# Side-chain swaps in a minibinder for a bacterial PspA/IM30 family protein

Target, a PspA/IM30 family protein: MSKLWDDLKDNMKEWGTAAVEKAEEVSKVAVAKTEELTKISKIKLDIHQLKREIRREKEALGKLVYEQAKDDNMVNFTGNSDFFIHVERINVISNDVLERENEINRIKEEYNIQDSDVSKEELIESSTDEKMDMDNGSAASENPE

Starting binder, 63 residues in three helices: SDEIIEELERMLEKADEDDDDDDFLAEFLRIMIENLREAENPEEETVAIANMFEQFMDILESQ

Computed backbone of the complex, before any changes:
Amino acid sequence: MSKLWDDLKDNMKEWGTAAVEKAEEVSKVAVAKTEELTKISKIKLDIHQLKREIRREKEALGKLVYEQAKDDNMVNFTGNSDFFIHVERINVISNDVLERENEINRIKEEYNIQDSDVSKEELIESSTDEKMDMDNGSAASENPE
Amino acid sequence: SDEIIEELERMLEKADEDDDDDDFLAEFLRIMIENLREAENPEEETVAIANMFEQFMDILESQ
């Protein structure tokens, strides 16, 4: 663990310093990208940990099933509360993952709308900057945002 | 750029060879690579990733 982390630290220090020197002319855009990236990355890391927990619960289910099938050829698990506890945990965690995936999509849509407005600025249709009136009367703004 | 992505991919291969100790790092590397590949401006994305990484490392080291 520590060696790869140390290597990443060294690389990011070098790459970040060089990028900061080049990006000083675009600092506001880089700040907004930092906010979106940080929010989404925290959620993606949370999802990753939740998926690890699901794998652990599925492994526990597999072990339970194998031990019961091995000893007695049992295929009926209705009397085993541990079996249903693992199933319920998997269901709960799976719903948590779905909720977080939906949150990522909402964040991406929020920031993609901002990016789309910037791109449309170069294709300005002579629309007034109407603050995105949502009626599509003027999809592009002269200075969106 | 491509050079940064190639180095990140090399580090990801090493993290995947290790056991669970590097699992968080491997996922973090995947996130970085994905964002750099999708970026319209790789230099802006690199700044954003560097800022994010510094924040995460500050949190980890403060524990």

The site is mostly helical. It runs from the target's hydrophobic L4, W5, L8, M12 and W15, through A19 to L37, to a more polar stretch including K44, H48 and R52. All structures and binding changes here come from computation, with nothing measured. Each round edits the baseline, the best design so far. Swaps always name binder residues.

## Round 1: N35H

Problem: What does histidine do at this helix 2 position?

Solution: The swap is predicted to be harmless, with no clear gain. Histidine keeps asparagine's contact with target L37 and adds a hydrogen bond to target S41, apparently worth little. The baseline stays.

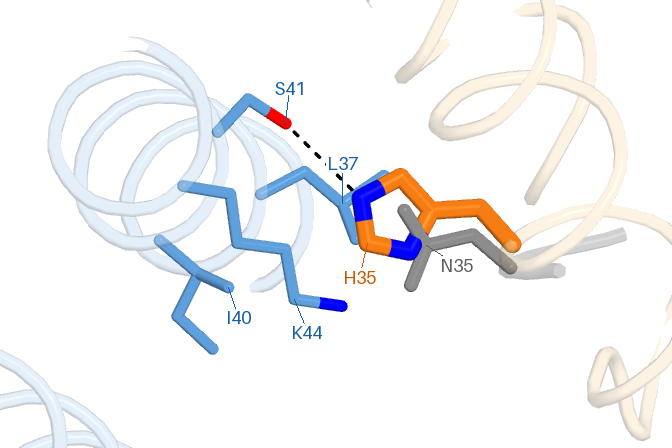
N35H near target L37, I40, S41 and K44, with the old side chain gray, the new one orange and target residues blue. Only one of the repeated predictions is pictured each time, with dashes for its possible hydrogen bonds; the text goes by what most predictions agree on, which may be fewer bonds.

## Round 2: I4F + D22Y + L25I

Problem: How do two new rings and a leucine isomer fare?

Solution: Predicted affinity is lower. In the baseline, I4 meets target W15, D22 grazes target L4, and L25 lies against target L4 and W5. The variant cannot be placed reliably, so contacts cannot identify the cause. All three are dropped.

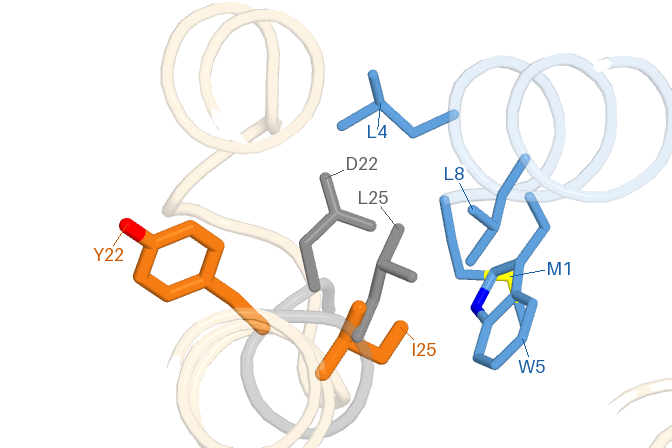
L25I and D22Y, laid onto the earlier pose, near target M1, L4, W5 and L8.

## Round 3: E27N

Problem: What if this helix 2 glutamate becomes shorter and neutral?

Solution: The variant is predicted to bind more weakly and is set aside. Glutamate lies along target L45 and H48, hydrogen-bonding to the histidine. Asparagine may lack the reach, though the new pose is too uncertain to tell.

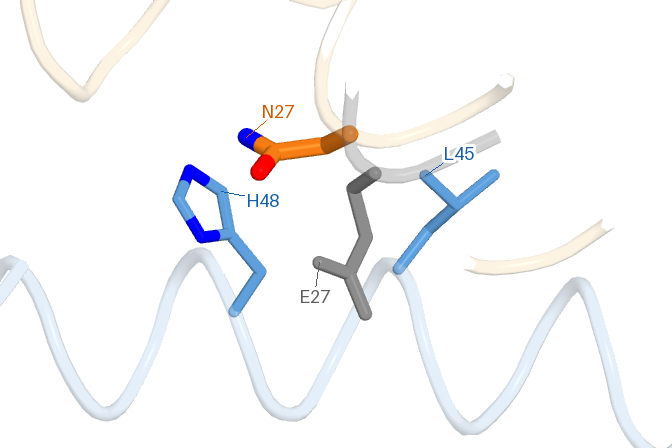
E27N beside target L45 and H48.

## Round 4: D22N + E43K + E45Q

Problem: What follows from replacing three acids in helices 2 and 3?

Solution: Predicted affinity is about unchanged. Position 22 still skims target L4, position 43 moves from target K22 to V29 and A30, and position 45 loses its faint touch on target K33 and L37. The pose shifts, with gains and losses that may cancel. None is kept.

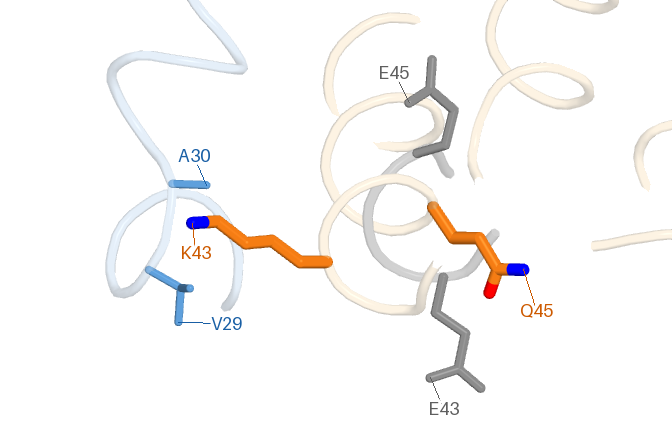
E43K and E45Q near target V29 and A30, with the old binder laid onto the new pose.

## Round 5: F53R

Problem: What happens when a helix 3 phenylalanine becomes arginine?

Solution: This design is predicted to bind more tightly. Phenylalanine touches target W5, L8, K9 and M12, whereas arginine lies against M12 and G16. The pose shifts, adding a salt bridge from binder D20 to target R56 and a hydrogen bond from binder N35 to target S41. The benefit may lie in this overall reseating. F53R enters the baseline.

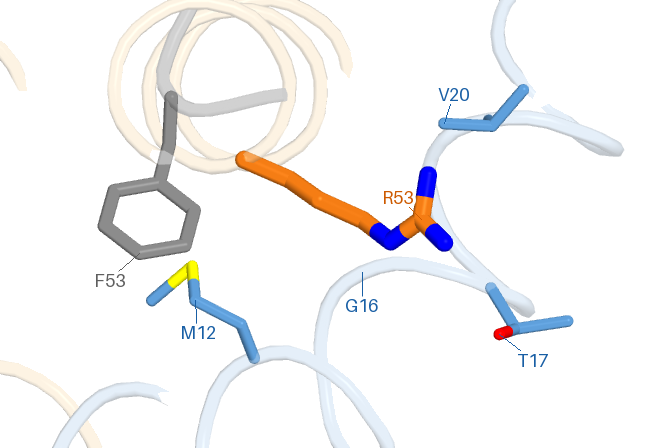
F53R near target M12, G16, T17 and V20, with the old binder laid onto the new pose.

## Round 6: D22E

Problem: Does one extra methylene matter in helix 2?

Solution: The swap comes out ahead in the prediction and is kept. Aspartate hydrogen-bonds to target S2, while glutamate rests against both S2 and L4. Its longer stem plausibly covers the leucine better without changing the charge.

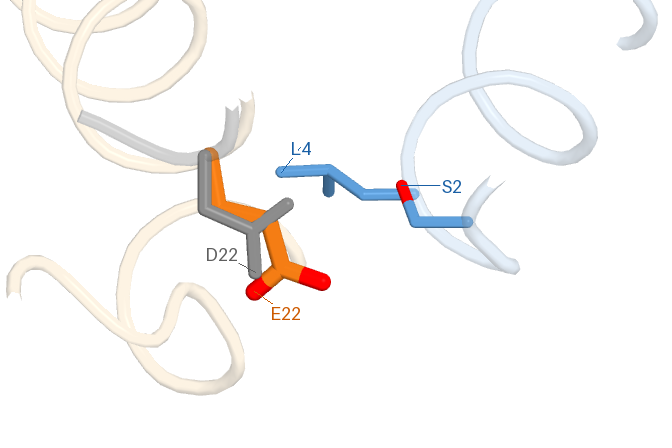
D22E beside target S2 and L4.

## Round 7: I31L + E34Q

Problem: What comes of moving a branch and removing a charge in helix 2?

Solution: Predicted affinity is higher, and both join the baseline. Leucine keeps isoleucine's neighbors, target S41, K44 and L45. Glutamine gives up the salt bridge to target K44, while binder E38 gains contact with target L37. Leucine's stronger helix preference could help, but neither swap is tested alone.

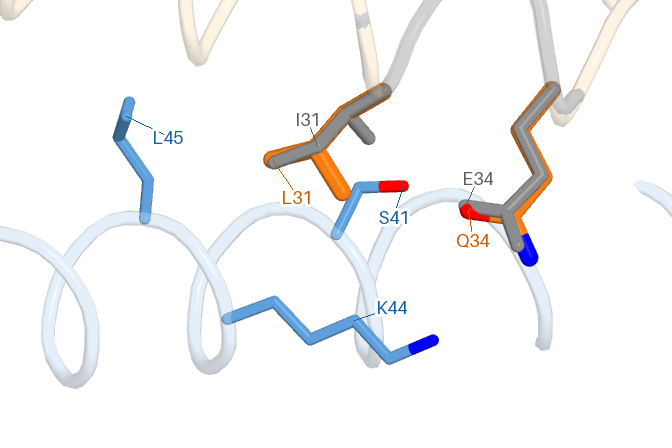
I31L and E34Q with target S41, K44 and L45.

## Round 8: F28I

Problem: Can isoleucine stand in for this helix 2 ring?

Solution: The swap is predicted to be harmful. Position 28 keeps target L45 but trades L8 for W5, and binder N51 loses its hydrogen bond to target T38. The smaller, branched side chain probably fills this hydrophobic space less well. F28 stays.

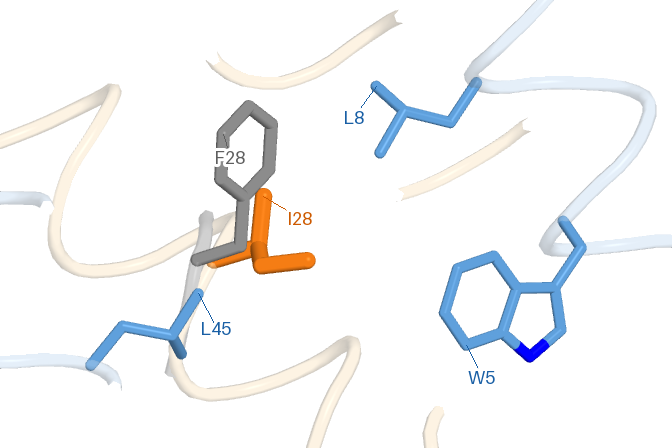
F28I among target W5, L8 and L45.

## Round 9: D23E + I59V

Problem: How does a longer helix 2 acid fare with a smaller helix 3 side chain?

Solution: The pair comes out behind in the prediction and is dropped. E23 preserves the hydrogen bond to target H48 and salt bridge to target R52, and V59 still touches target W5. Binder D58 even gains a salt bridge to target K42, so contacts leave the decline unexplained.

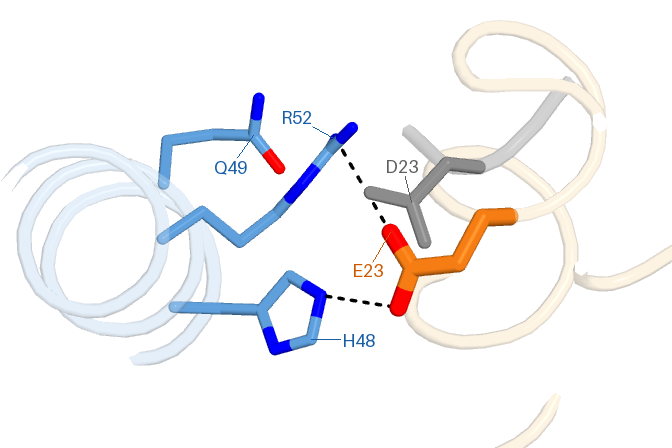
D23E near target H48, Q49 and R52.

## Round 10: L25F + E43M + M52Y

Problem: What do two aromatics and a methionine do across helices 2 and 3?

Solution: Predicted affinity is far lower. F25 adds target L8 to leucine's contacts, M43 loses glutamate's hydrogen bonds to target S27, and position 52 leaves target M12 to hydrogen-bond with S41. Lost bonds or added bulk could be responsible. None is carried forward.

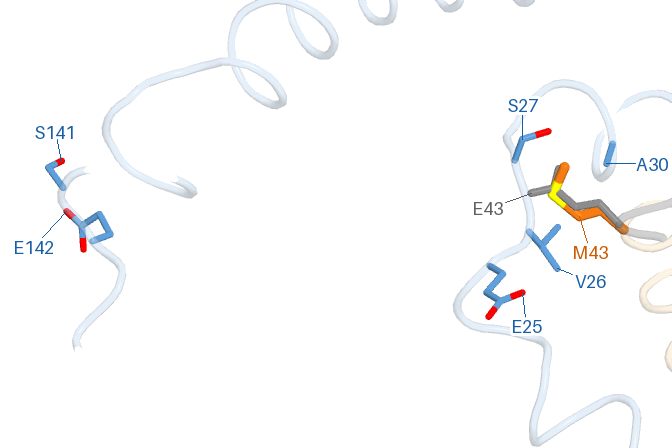
E43M near target E25, V26, S27 and A30.

## Round 11: F24E

Problem: What if this helix 2 ring becomes an acid?

Solution: The variant is predicted to bind more weakly. Glutamate keeps target Q49 but loses L45, and binder D20 loses its salt bridges to target R52 and R56. A carboxylate is probably poor cover for the leucine. F24 stays.

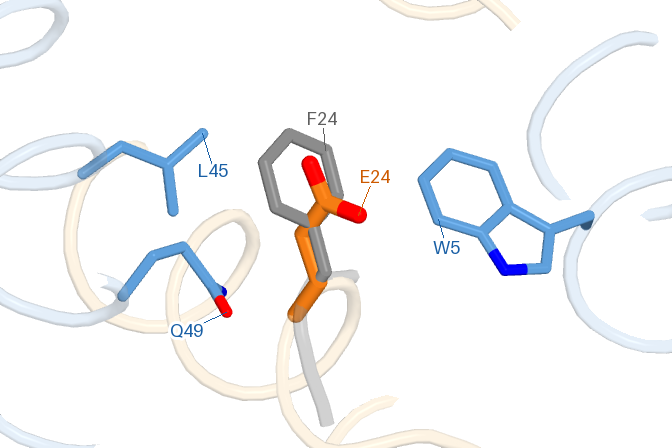
F24E near target W5, L45 and Q49.

## Round 12: I49Y

Problem: How does tyrosine suit this helix 3 position?

Solution: It is predicted to be harmful. Both side chains meet target W15 and A19, but with tyrosine, binder A50 loses target A19 and binder M52 leaves target M12. Despite gains elsewhere, the ring may crowd its neighbors. I49 stays.

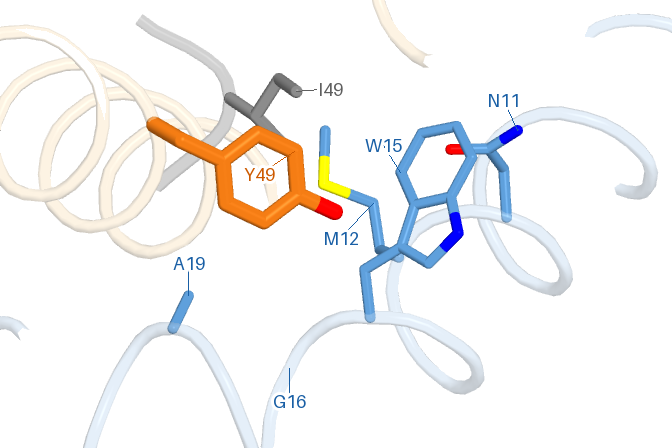
I49Y near target M12, W15, G16 and A19.

## Round 13: T46N + V47L + A50I

Problem: What results from reshaping three neighbors on helix 3?

Solution: The trio is predicted to bind more tightly and enters the baseline. N46 keeps target A19 but releases K22 and A23. L47 adds target A30 to valine's V26, V31 and T34, while I50, like alanine, meets target A19 and V20. Larger aliphatic groups may fill this largely nonpolar patch better, though individual contributions are unknown.

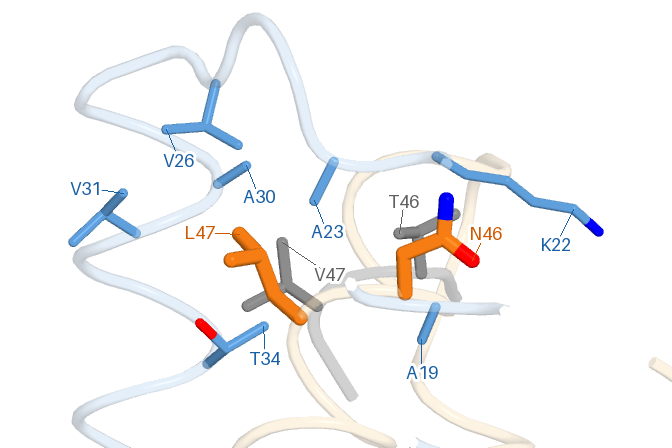
V47L and T46N near target A19, V26, A30, V31 and T34.

## Round 14: E44Y

Problem: What happens when this helix 3 acid becomes aromatic?

Solution: The swap comes out far behind in the prediction. Tyrosine keeps target A30 but loses the salt bridge to K33, and binder E38 and E40 also release that lysine. E44 seems to anchor a polar network that a neutral ring cannot hold, and it stays.

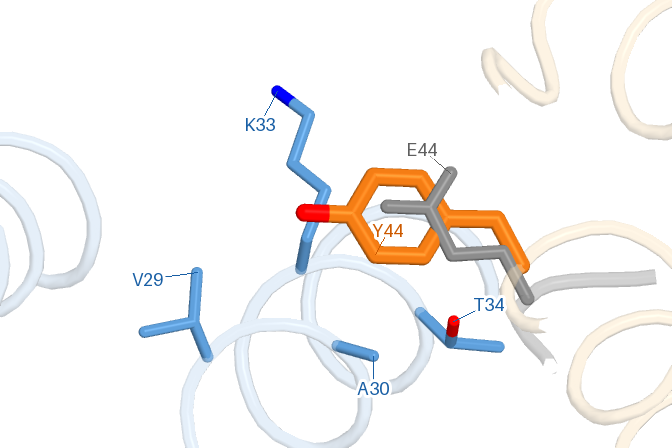
E44Y near target V29, A30, K33 and T34.

## Round 15: R37F

Problem: How does phenylalanine fare in place of this helix 2 arginine?

Solution: Predicted affinity is lower, so R37 stays. Neither side chain touches the target consistently. Binder D20 loses its salt bridge to target R56, but the contacts offer no direct explanation.

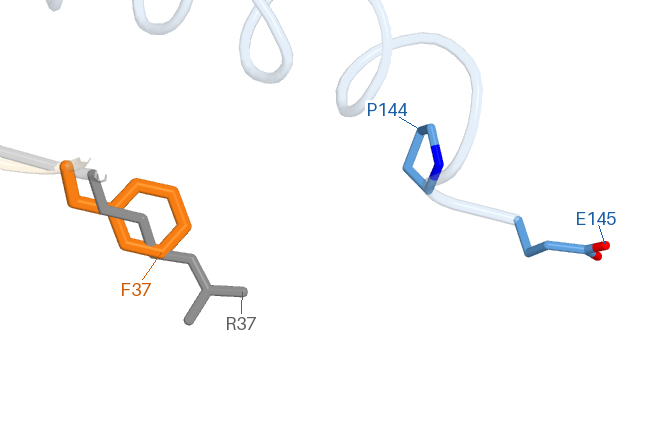
R37F with target P144 and E145.

## Round 16: L8Y + I59K

Problem: What follows from tyrosine in helix 1 and lysine in helix 3?

Solution: The variant is predicted to bind far more weakly and is discarded. Binder L8 and I59 rest against target W15 and W5, respectively. In the variant's different pose, Y8 hydrogen-bonds to target T38 and K59 has no lasting partner. Disturbing either tryptophan contact could explain the drop.

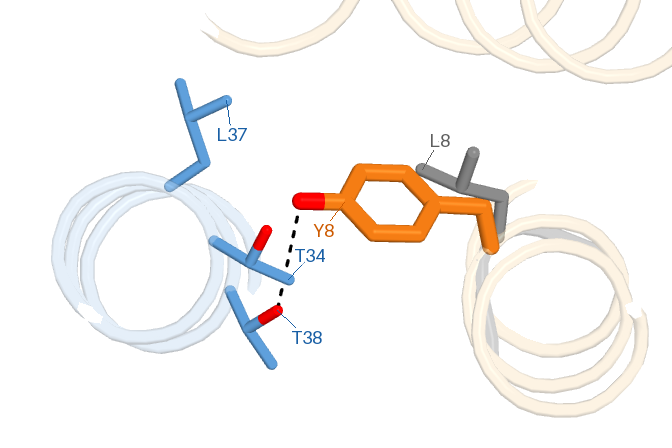
L8Y near target T34, L37 and T38, with the old binder laid onto the new pose.

## The final design

The best design comes from round 13 and carries D22E + I31L + E34Q + T46N + V47L + A50I + F53R. Its interface is confidently modelled, and its predicted affinity is far higher than the starting binder's.

Final binder: SDEIIEELERMLEKADEDDDDEDFLAEFLRLMIQNLREAENPEEENLAIINMREQFMDILESQ

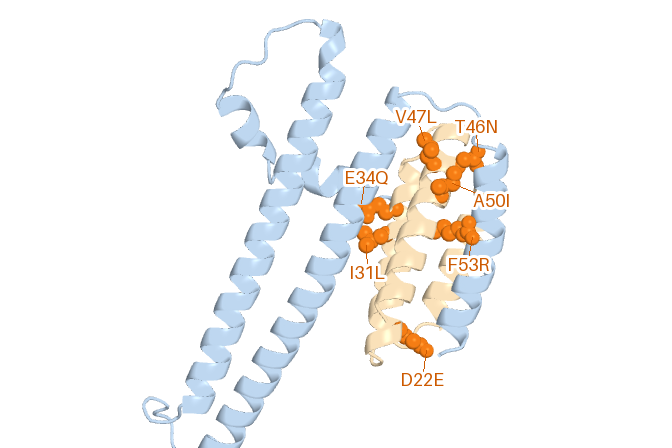
The whole final complex, with the target pale blue, the binder pale orange and side chains that differ from the start as orange spheres.

## What this target wants

The predictions favor hydrophobic cover for target W5, L8 and L45, with phenylalanine at binder positions 24 and 28. They favor isoleucine over tyrosine at 49, beside target W15. Binder L8 and I59 on the tryptophans, L31 by target L45, and L47 and I50 along target A19 to T34 also suit aliphatic side chains, though this evidence comes from combined swaps.

Among polar residues, the predictions favor glutamate at binder 44 for target K33, at 27 beside target H48, and at 22 beside target L4. Binder D20 and D23 complement target R52, and arginine is preferred to phenylalanine at binder 53, near target M12 and G16.

They disfavor rings at binder 37, 44 and 49, an acid at 24, and the shorter replacements tried at 27 and 28. An added hydrogen bond or salt bridge does not by itself ensure higher predicted affinity.